# Single and paired swaps in a nanobody against the bacterial protein MobA

The target is molybdopterin-guanine dinucleotide biosynthesis protein A from Bacteria, and the binder is a nanobody.

Target sequence: MLQDITFVEPLNNYQLHLRFEDNLEGIIDLQKQIEFSGVFEPLKNPDYFAQVKVNPELGTIQWPNGADLDPDVLYAALEI

Starting nanobody: EVQLVESGGGLVQAGGSLRLSCVASGISFSLDTMAWYRQPPGNERDWVATIVGSSIYYADSVKGRFTVSRDNAKNTLYLQMNSLEPEDTATYYCWDWDADIWGQGTLVTVSS

Every structure and every verdict below was computed; no affinity was measured. Residues are numbered sequentially along each chain.

## A35M and V52Q

For the variant carrying A35M in CDR1 and V52Q in CDR2, the predicted strength of binding shrank sharply, so the starting design remained the working design. A35 had only brushed the target's P64, whereas V52 had packed against the target's D47, Y48 and Q51. After the swaps, neither new side chain could be placed with confidence. One plausible reason is that polar glutamine suited the spot held by greasy valine poorly, but the larger methionine arrived alongside it and the two effects cannot be separated.

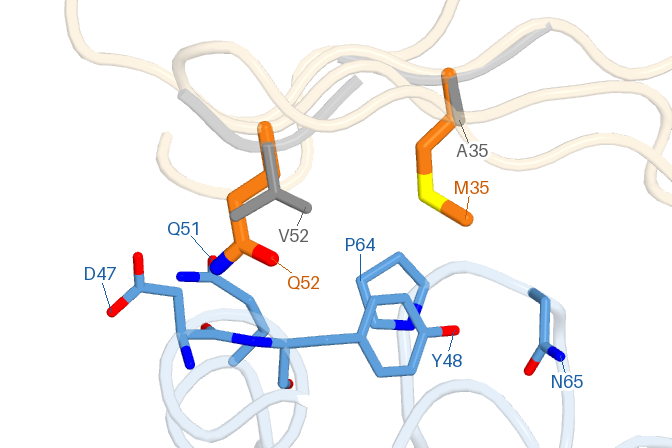
Close-up of A35M and V52Q laid onto the earlier pose, with the old side chains gray, the new ones orange and the target's D47, Y48, Q51, P64 and N65 blue. Each close-up shows one of several predicted models, with close polar atoms joined by dashes; a bond that most other predictions lack is treated as absent in the text.

## T50N and S55I

The variant with T50N and S55I, both in CDR2, was predicted to lose affinity for the target, and it was set aside. T50 had packed on the target's P64; N50 made only glancing contact with P64, Y48 and N65. Position 55 lightly touched the target's N45 both before and after. The weakened packing at position 50 may account for the loss, though S55I was never tried alone.

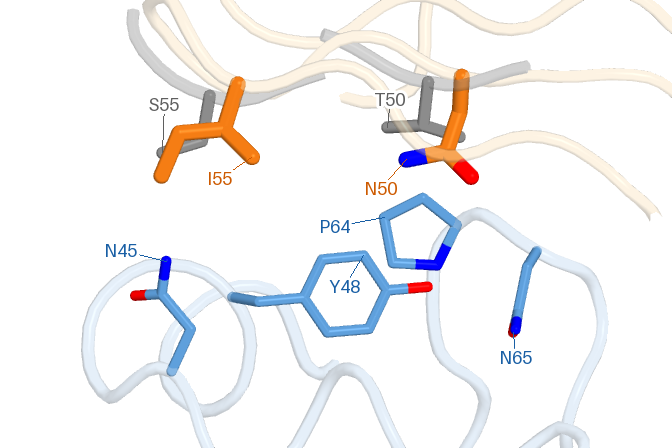
Close-up of T50N and S55I, with the target's N45, Y48, P64 and N65.

## G53R and A99R

Once G53R in CDR2 and A99R in CDR3 were introduced, the binder became a tighter one by prediction, and both swaps were carried forward. Neither G53 nor A99 had held a steady contact. R53 now packed on the target's D47 and formed a salt bridge with it, while R99 merely grazed the target's K53. Gaining a side chain that reached D47, where glycine had none, probably helped, although the pair was tested together.

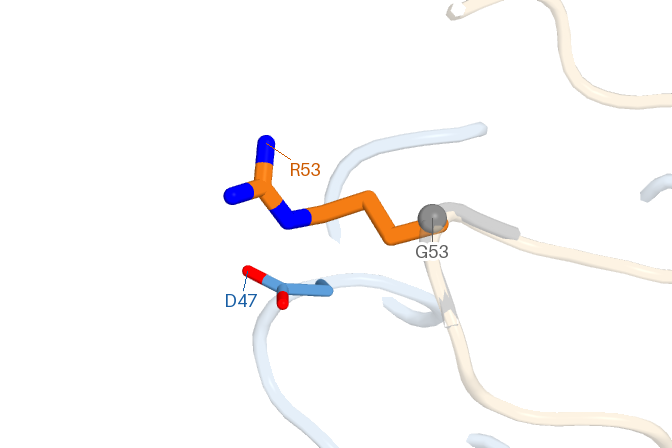
Close-up of G53R, with the target's D47.

## T33Y

The T33Y swap, in CDR1, had a strongly unfavorable predicted effect on binding, and the working design kept its threonine. T33 hydrogen-bonded to the target's Q51 and packed on Q51 and P64. The modelled Y33 had no dependable position, so its contacts could not be read. Tyrosine also carries a hydroxyl, which suggests that its bulk, rather than a lack of polarity, was the problem.

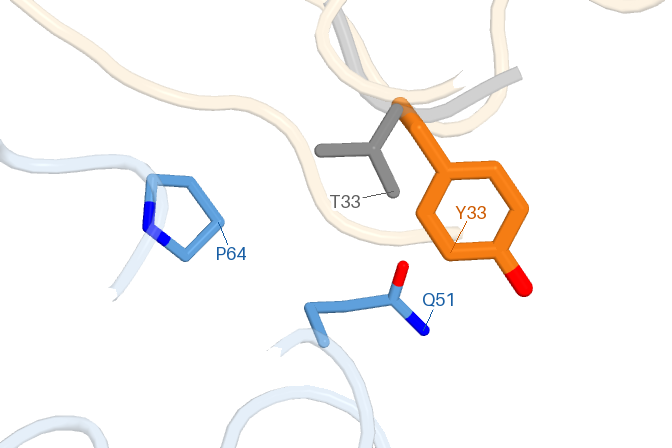
Close-up of T33Y, with the target's Q51 and P64.

## V52Y and Y57L

The variant with V52Y and Y57L, both in CDR2, was thought to leave the binder far less able to bind the target, and the working design stood. Y52 still packed on the target's D47 and Y48 but lost Q51. L57 still packed on P42 and Y48 but gave up the hydrogen bond that Y57 had made to N45. Leucine is neither aromatic nor polar, which may have mattered, but the blame cannot be divided between the two positions.

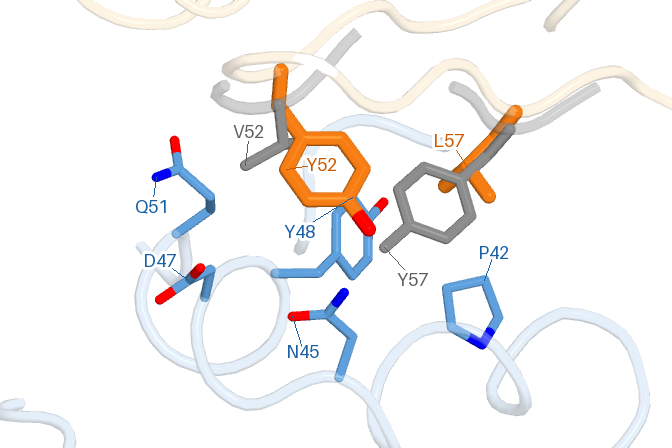
Close-up of V52Y and Y57L, with the target's P42, N45, D47, Y48 and Q51.

## V52N and S55Y

For the variant joining V52N to S55Y, the predicted strength of binding shrank, and neither swap was kept. N52 hardly met the target's Q51, whereas V52 had packed on D47, Y48 and Q51. Y55 took over packing on those same three residues. Around them, S54 gained packing on D47 and Y37 a hydrogen bond to the backbone of N65, but R53 lost both its packing and its salt bridge with D47, and T50 came away from P64. The new tyrosine seems to have displaced existing contacts more than it added to them.

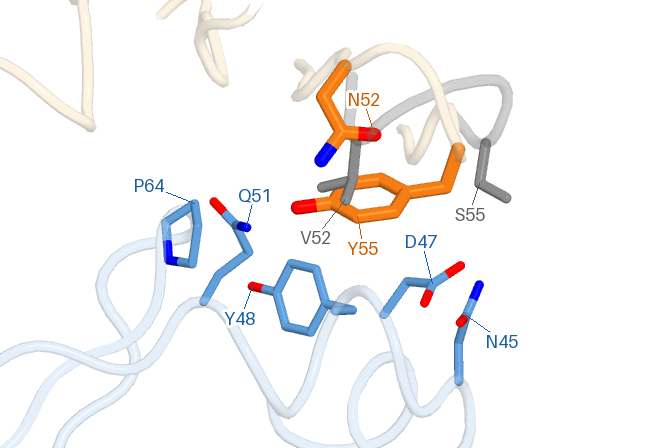
Close-up of V52N and S55Y, with the target's N45, D47, Y48, Q51 and P64.

## Y57R

The Y57R variant was predicted to lose a great deal of affinity for the target, so Y57 stayed. Y57 had packed on the target's P42 and Y48 and hydrogen-bonded to N45. R57 kept the packing on P42 and formed a salt bridge with E41, but it lost Y48 and N45, and R53 no longer formed its salt bridge with D47. A new charge pair apparently did not make up for the missing aromatic ring.

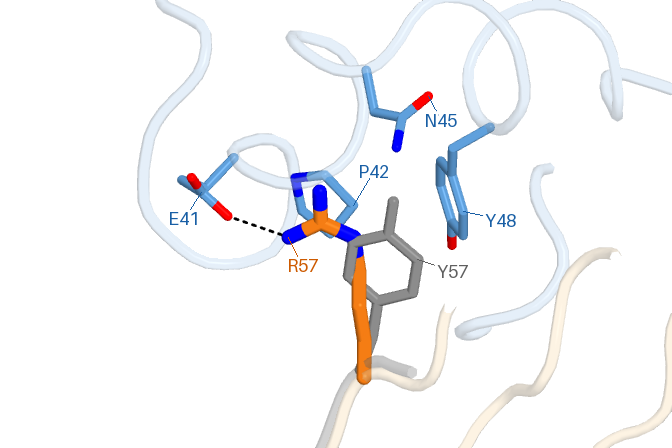
Close-up of Y57R, with the target's E41, P42, N45 and Y48.

## T33I

Once T33I was introduced, the binder became a much weaker one by prediction, and the working design was unchanged. I33 still packed on the target's Q51 and P64, but the hydrogen bond to Q51 was gone. Nearby, Y37 exchanged its hydrogen bond to the backbone of P64 for packing on N65 and a hydrogen bond to that residue's backbone, while V52 and R53 both lost their packing on D47. Isoleucine cannot hydrogen-bond through its side chain, which likely explains part of the loss.

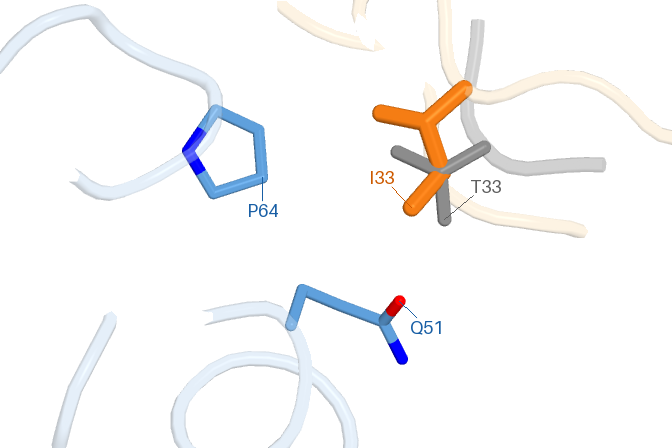
Close-up of T33I, with the target's Q51 and P64.

## D98E

The D98E swap, in CDR3, had an unfavorable predicted effect on binding and was not adopted. The listed contact was the same before and after: a hydrogen bond from the backbone of residue 98 to the target's K53. The contacts therefore do not explain the result. The charge was also unchanged, so the longer side chain of glutamate is the likeliest suspect.

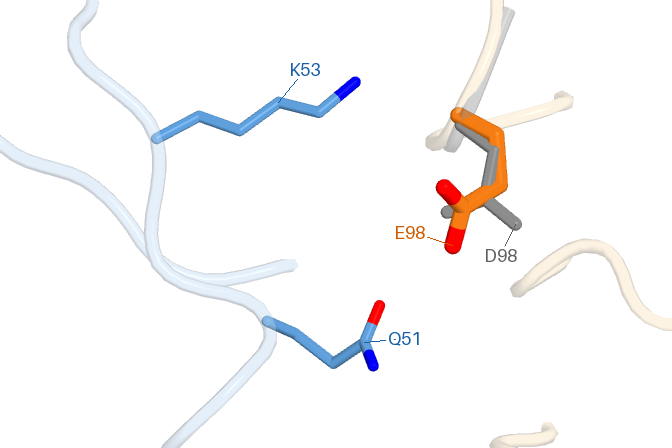
Close-up of D98E, with the target's Q51 and K53.

## R53Y

The R53Y variant was thought to leave the binder about as able to bind the target as before, and R53 was retained. R53 had packed on the target's D47 and formed a salt bridge with it; Y53 kept only the packing. Contact with D47 may thus count for more here than the charge pair.

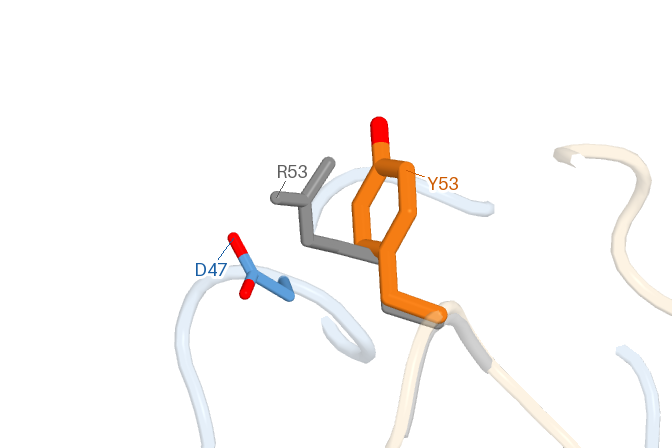
Close-up of R53Y, with the target's D47.

## V52A and W97Y

For the variant combining V52A in CDR2 with W97Y in CDR3, the predicted strength of binding fell steeply, and the working design held. W97 had packed on the target's Q51, K53, Q62, W63 and P64, with its side chain hydrogen-bonded to the backbone of Q51 and its own backbone hydrogen-bonded to K53. V52 had kept its packing on D47, Y48 and Q51. Neither replacement settled into a trustworthy position. Both are smaller than the residues they replaced, so lost packing is a reasonable guess, with the shares unknown.

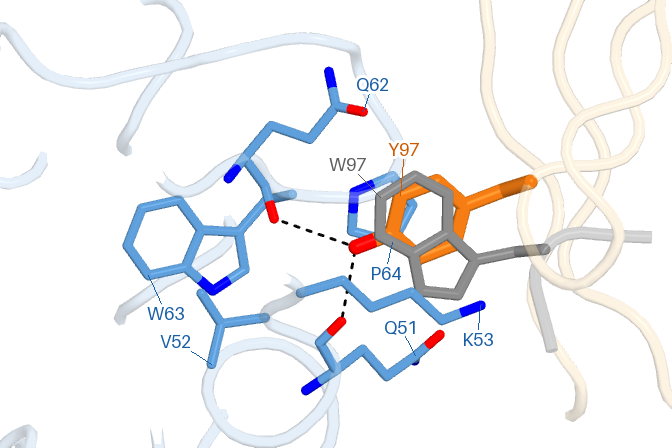
Close-up of W97Y, with the target's Q51, V52, K53, Q62, W63 and P64.

## Y57F

The Y57F variant was predicted to gain affinity for the target, and F57 entered the working design. The hydrogen bond from Y57 to the target's N45 disappeared, but F57 packed on N45 as well as on P42 and Y48. S55 picked up a hydrogen bond to N45, and T50 now packed on Y48. It appears that the ring mattered more at this position than the hydroxyl.

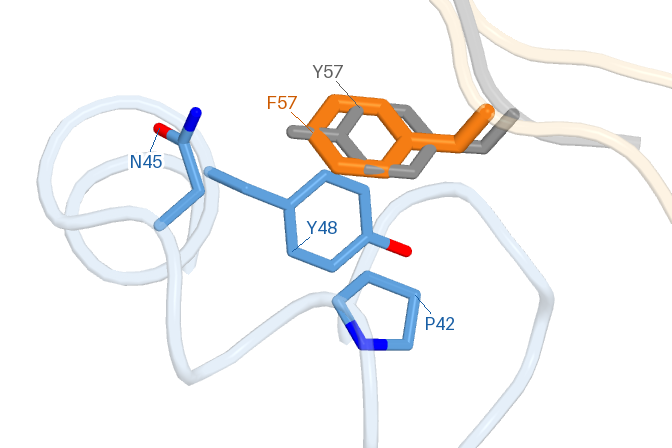
Close-up of Y57F, with the target's P42, N45 and Y48.

## F29I and I56L

Once F29I in CDR1 and I56L in CDR2 were introduced, the binder became a tighter one by prediction, and both were carried forward. None of the side chains involved, old or new, held a steady contact with the target, and the only listed change was that T50 lost its packing on the target's Y48. The contacts offer no explanation, and the two swaps were not separated.

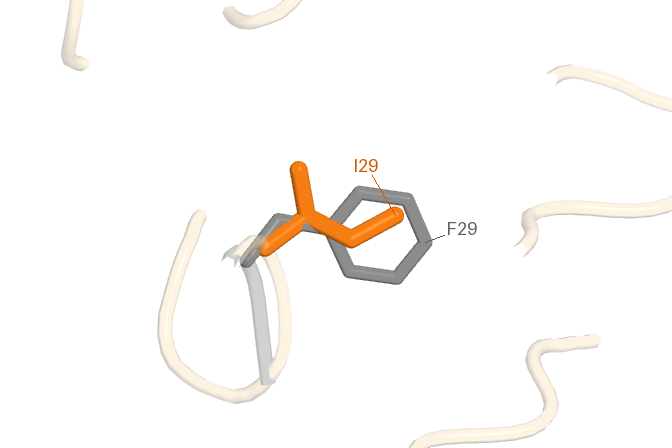
Close-up of F29I, with no target residue close enough to be drawn.

## R99K

The R99K swap, in CDR3, had a neutral predicted effect on binding, and R99 stayed. Both side chains only skimmed the target's K53. Since both are also positively charged, little change was to be expected.

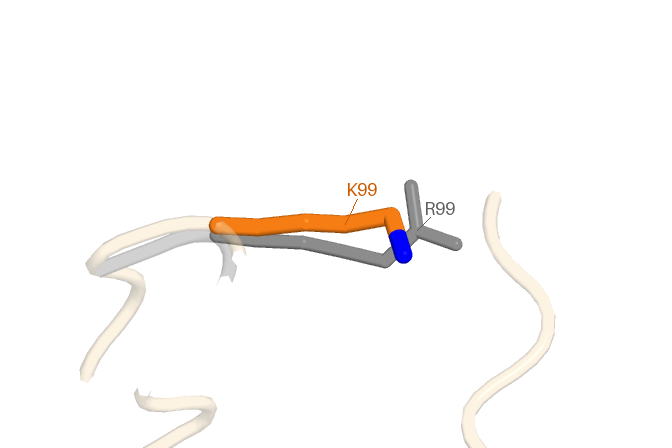
Close-up of R99K, with no target residue close enough to be drawn.

## R99N

The R99N variant was thought to leave the binder roughly as able to bind the target as before, and again R99 stayed. N99 made the same marginal contact with the target's K53. Removing the positive charge made no clear difference, which suggests that charge matters little at this position.

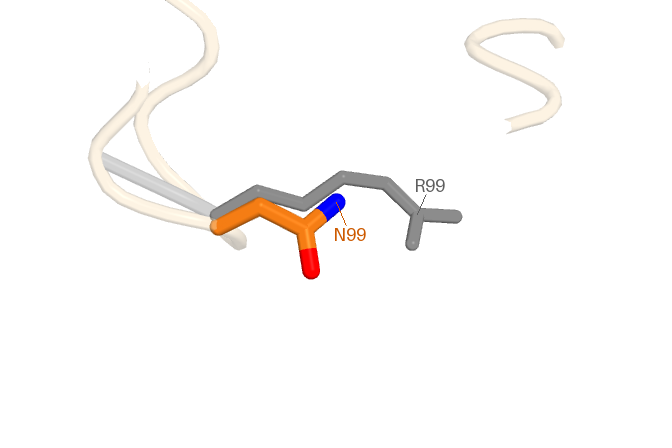
Close-up of R99N, with no target residue close enough to be drawn.

## T33Y and F57V

For the variant pairing T33Y with F57V, the predicted strength of binding dropped heavily, and the working design was left alone. T33 had been hydrogen-bonded to the target's Q51 and packed on Q51 and P64; F57 had packed on P42, N45 and Y48. Neither new side chain could be located reliably. T33Y had already been strongly unfavorable alone, so it could account for much of the loss, and the effect of F57V remains unknown.

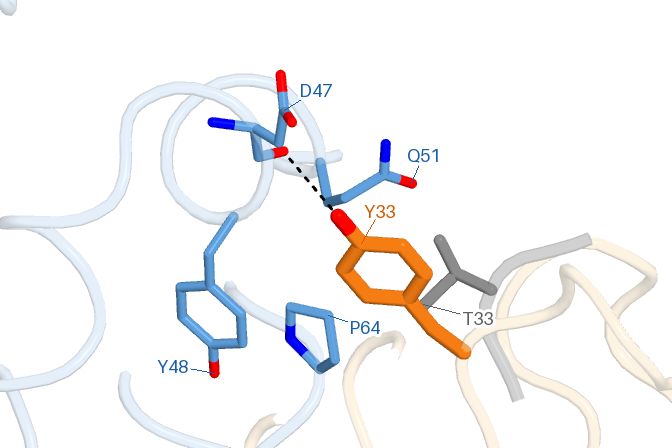
Close-up of T33Y, with the target's D47, Y48, Q51 and P64.

## V52Y and S55N

The variant with V52Y and S55N was predicted to lose much of its affinity for the target, and it was not kept. V52 had packed on the target's D47, Y48 and Q51, and S55 had hydrogen-bonded to N45. The model gave no reliable placement for either replacement. Tyrosine's bulk at position 52 may have been to blame, but S55N was never tested separately.

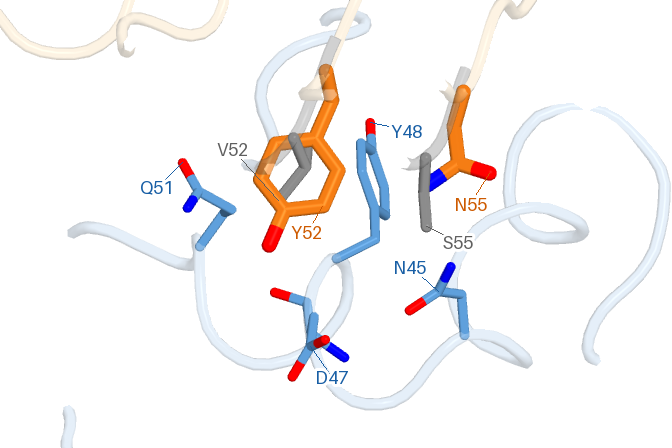
Close-up of V52Y and S55N, with the target's N45, D47, Y48 and Q51.

## The final design

The best design was the working design after F29I and I56L. It carried those swaps along with G53R, A99R and Y57F, and was predicted to bind far better than the starting nanobody.

Final nanobody: EVQLVESGGGLVQAGGSLRLSCVASGISISLDTMAWYRQPPGNERDWVATIVRSSLFYADSVKGRFTVSRDNAKNTLYLQMNSLEPEDTATYYCWDWDRDIWGQGTLVTVSS

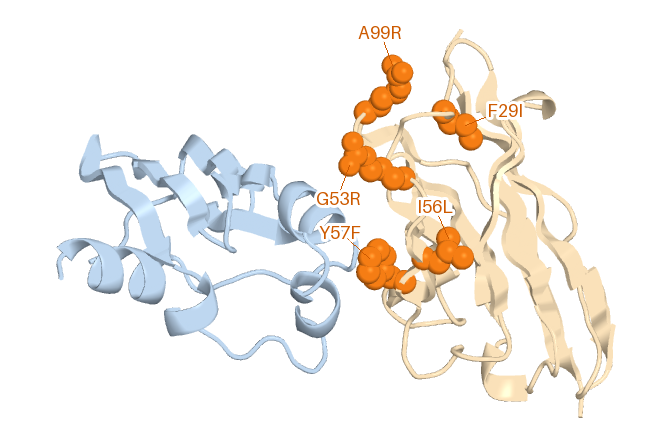
The whole final complex, with the target pale blue, the binder pale orange and the side chains that differ from the start shown as orange spheres.

## What this target wants from a binder

The predictions favored a compact side chain at position 33 that can both hydrogen-bond to the target's Q51 and pack beside P64. Threonine did this, while isoleucine lost the hydrogen bond and tyrosine was probably too large.

At position 57 they favored an aromatic ring against P42, N45 and Y48, with phenylalanine ahead of tyrosine. Arginine was much worse there, even with a salt bridge to E41. Leucine and valine appeared only in losing pairs.

Valine at 52, packed on D47, Y48 and Q51, and tryptophan at 97, spread across Q51, K53, Q62, W63 and P64, look like the other main supports. Every replacement tried at either position came out worse, but always with a second swap, so the case for each is strong without being proven. At 98, aspartate was preferred to glutamate.

Position 53 benefited from a side chain that reaches D47, and arginine and tyrosine served about equally well. Position 99 tolerated arginine, lysine and asparagine alike. What the predictions advise against is bulk at 33, loss of the ring at 57 and, more tentatively, disturbing V52 or W97. The gain from F29I and I56L is a reminder that residues away from the interface can matter for reasons the contacts do not show.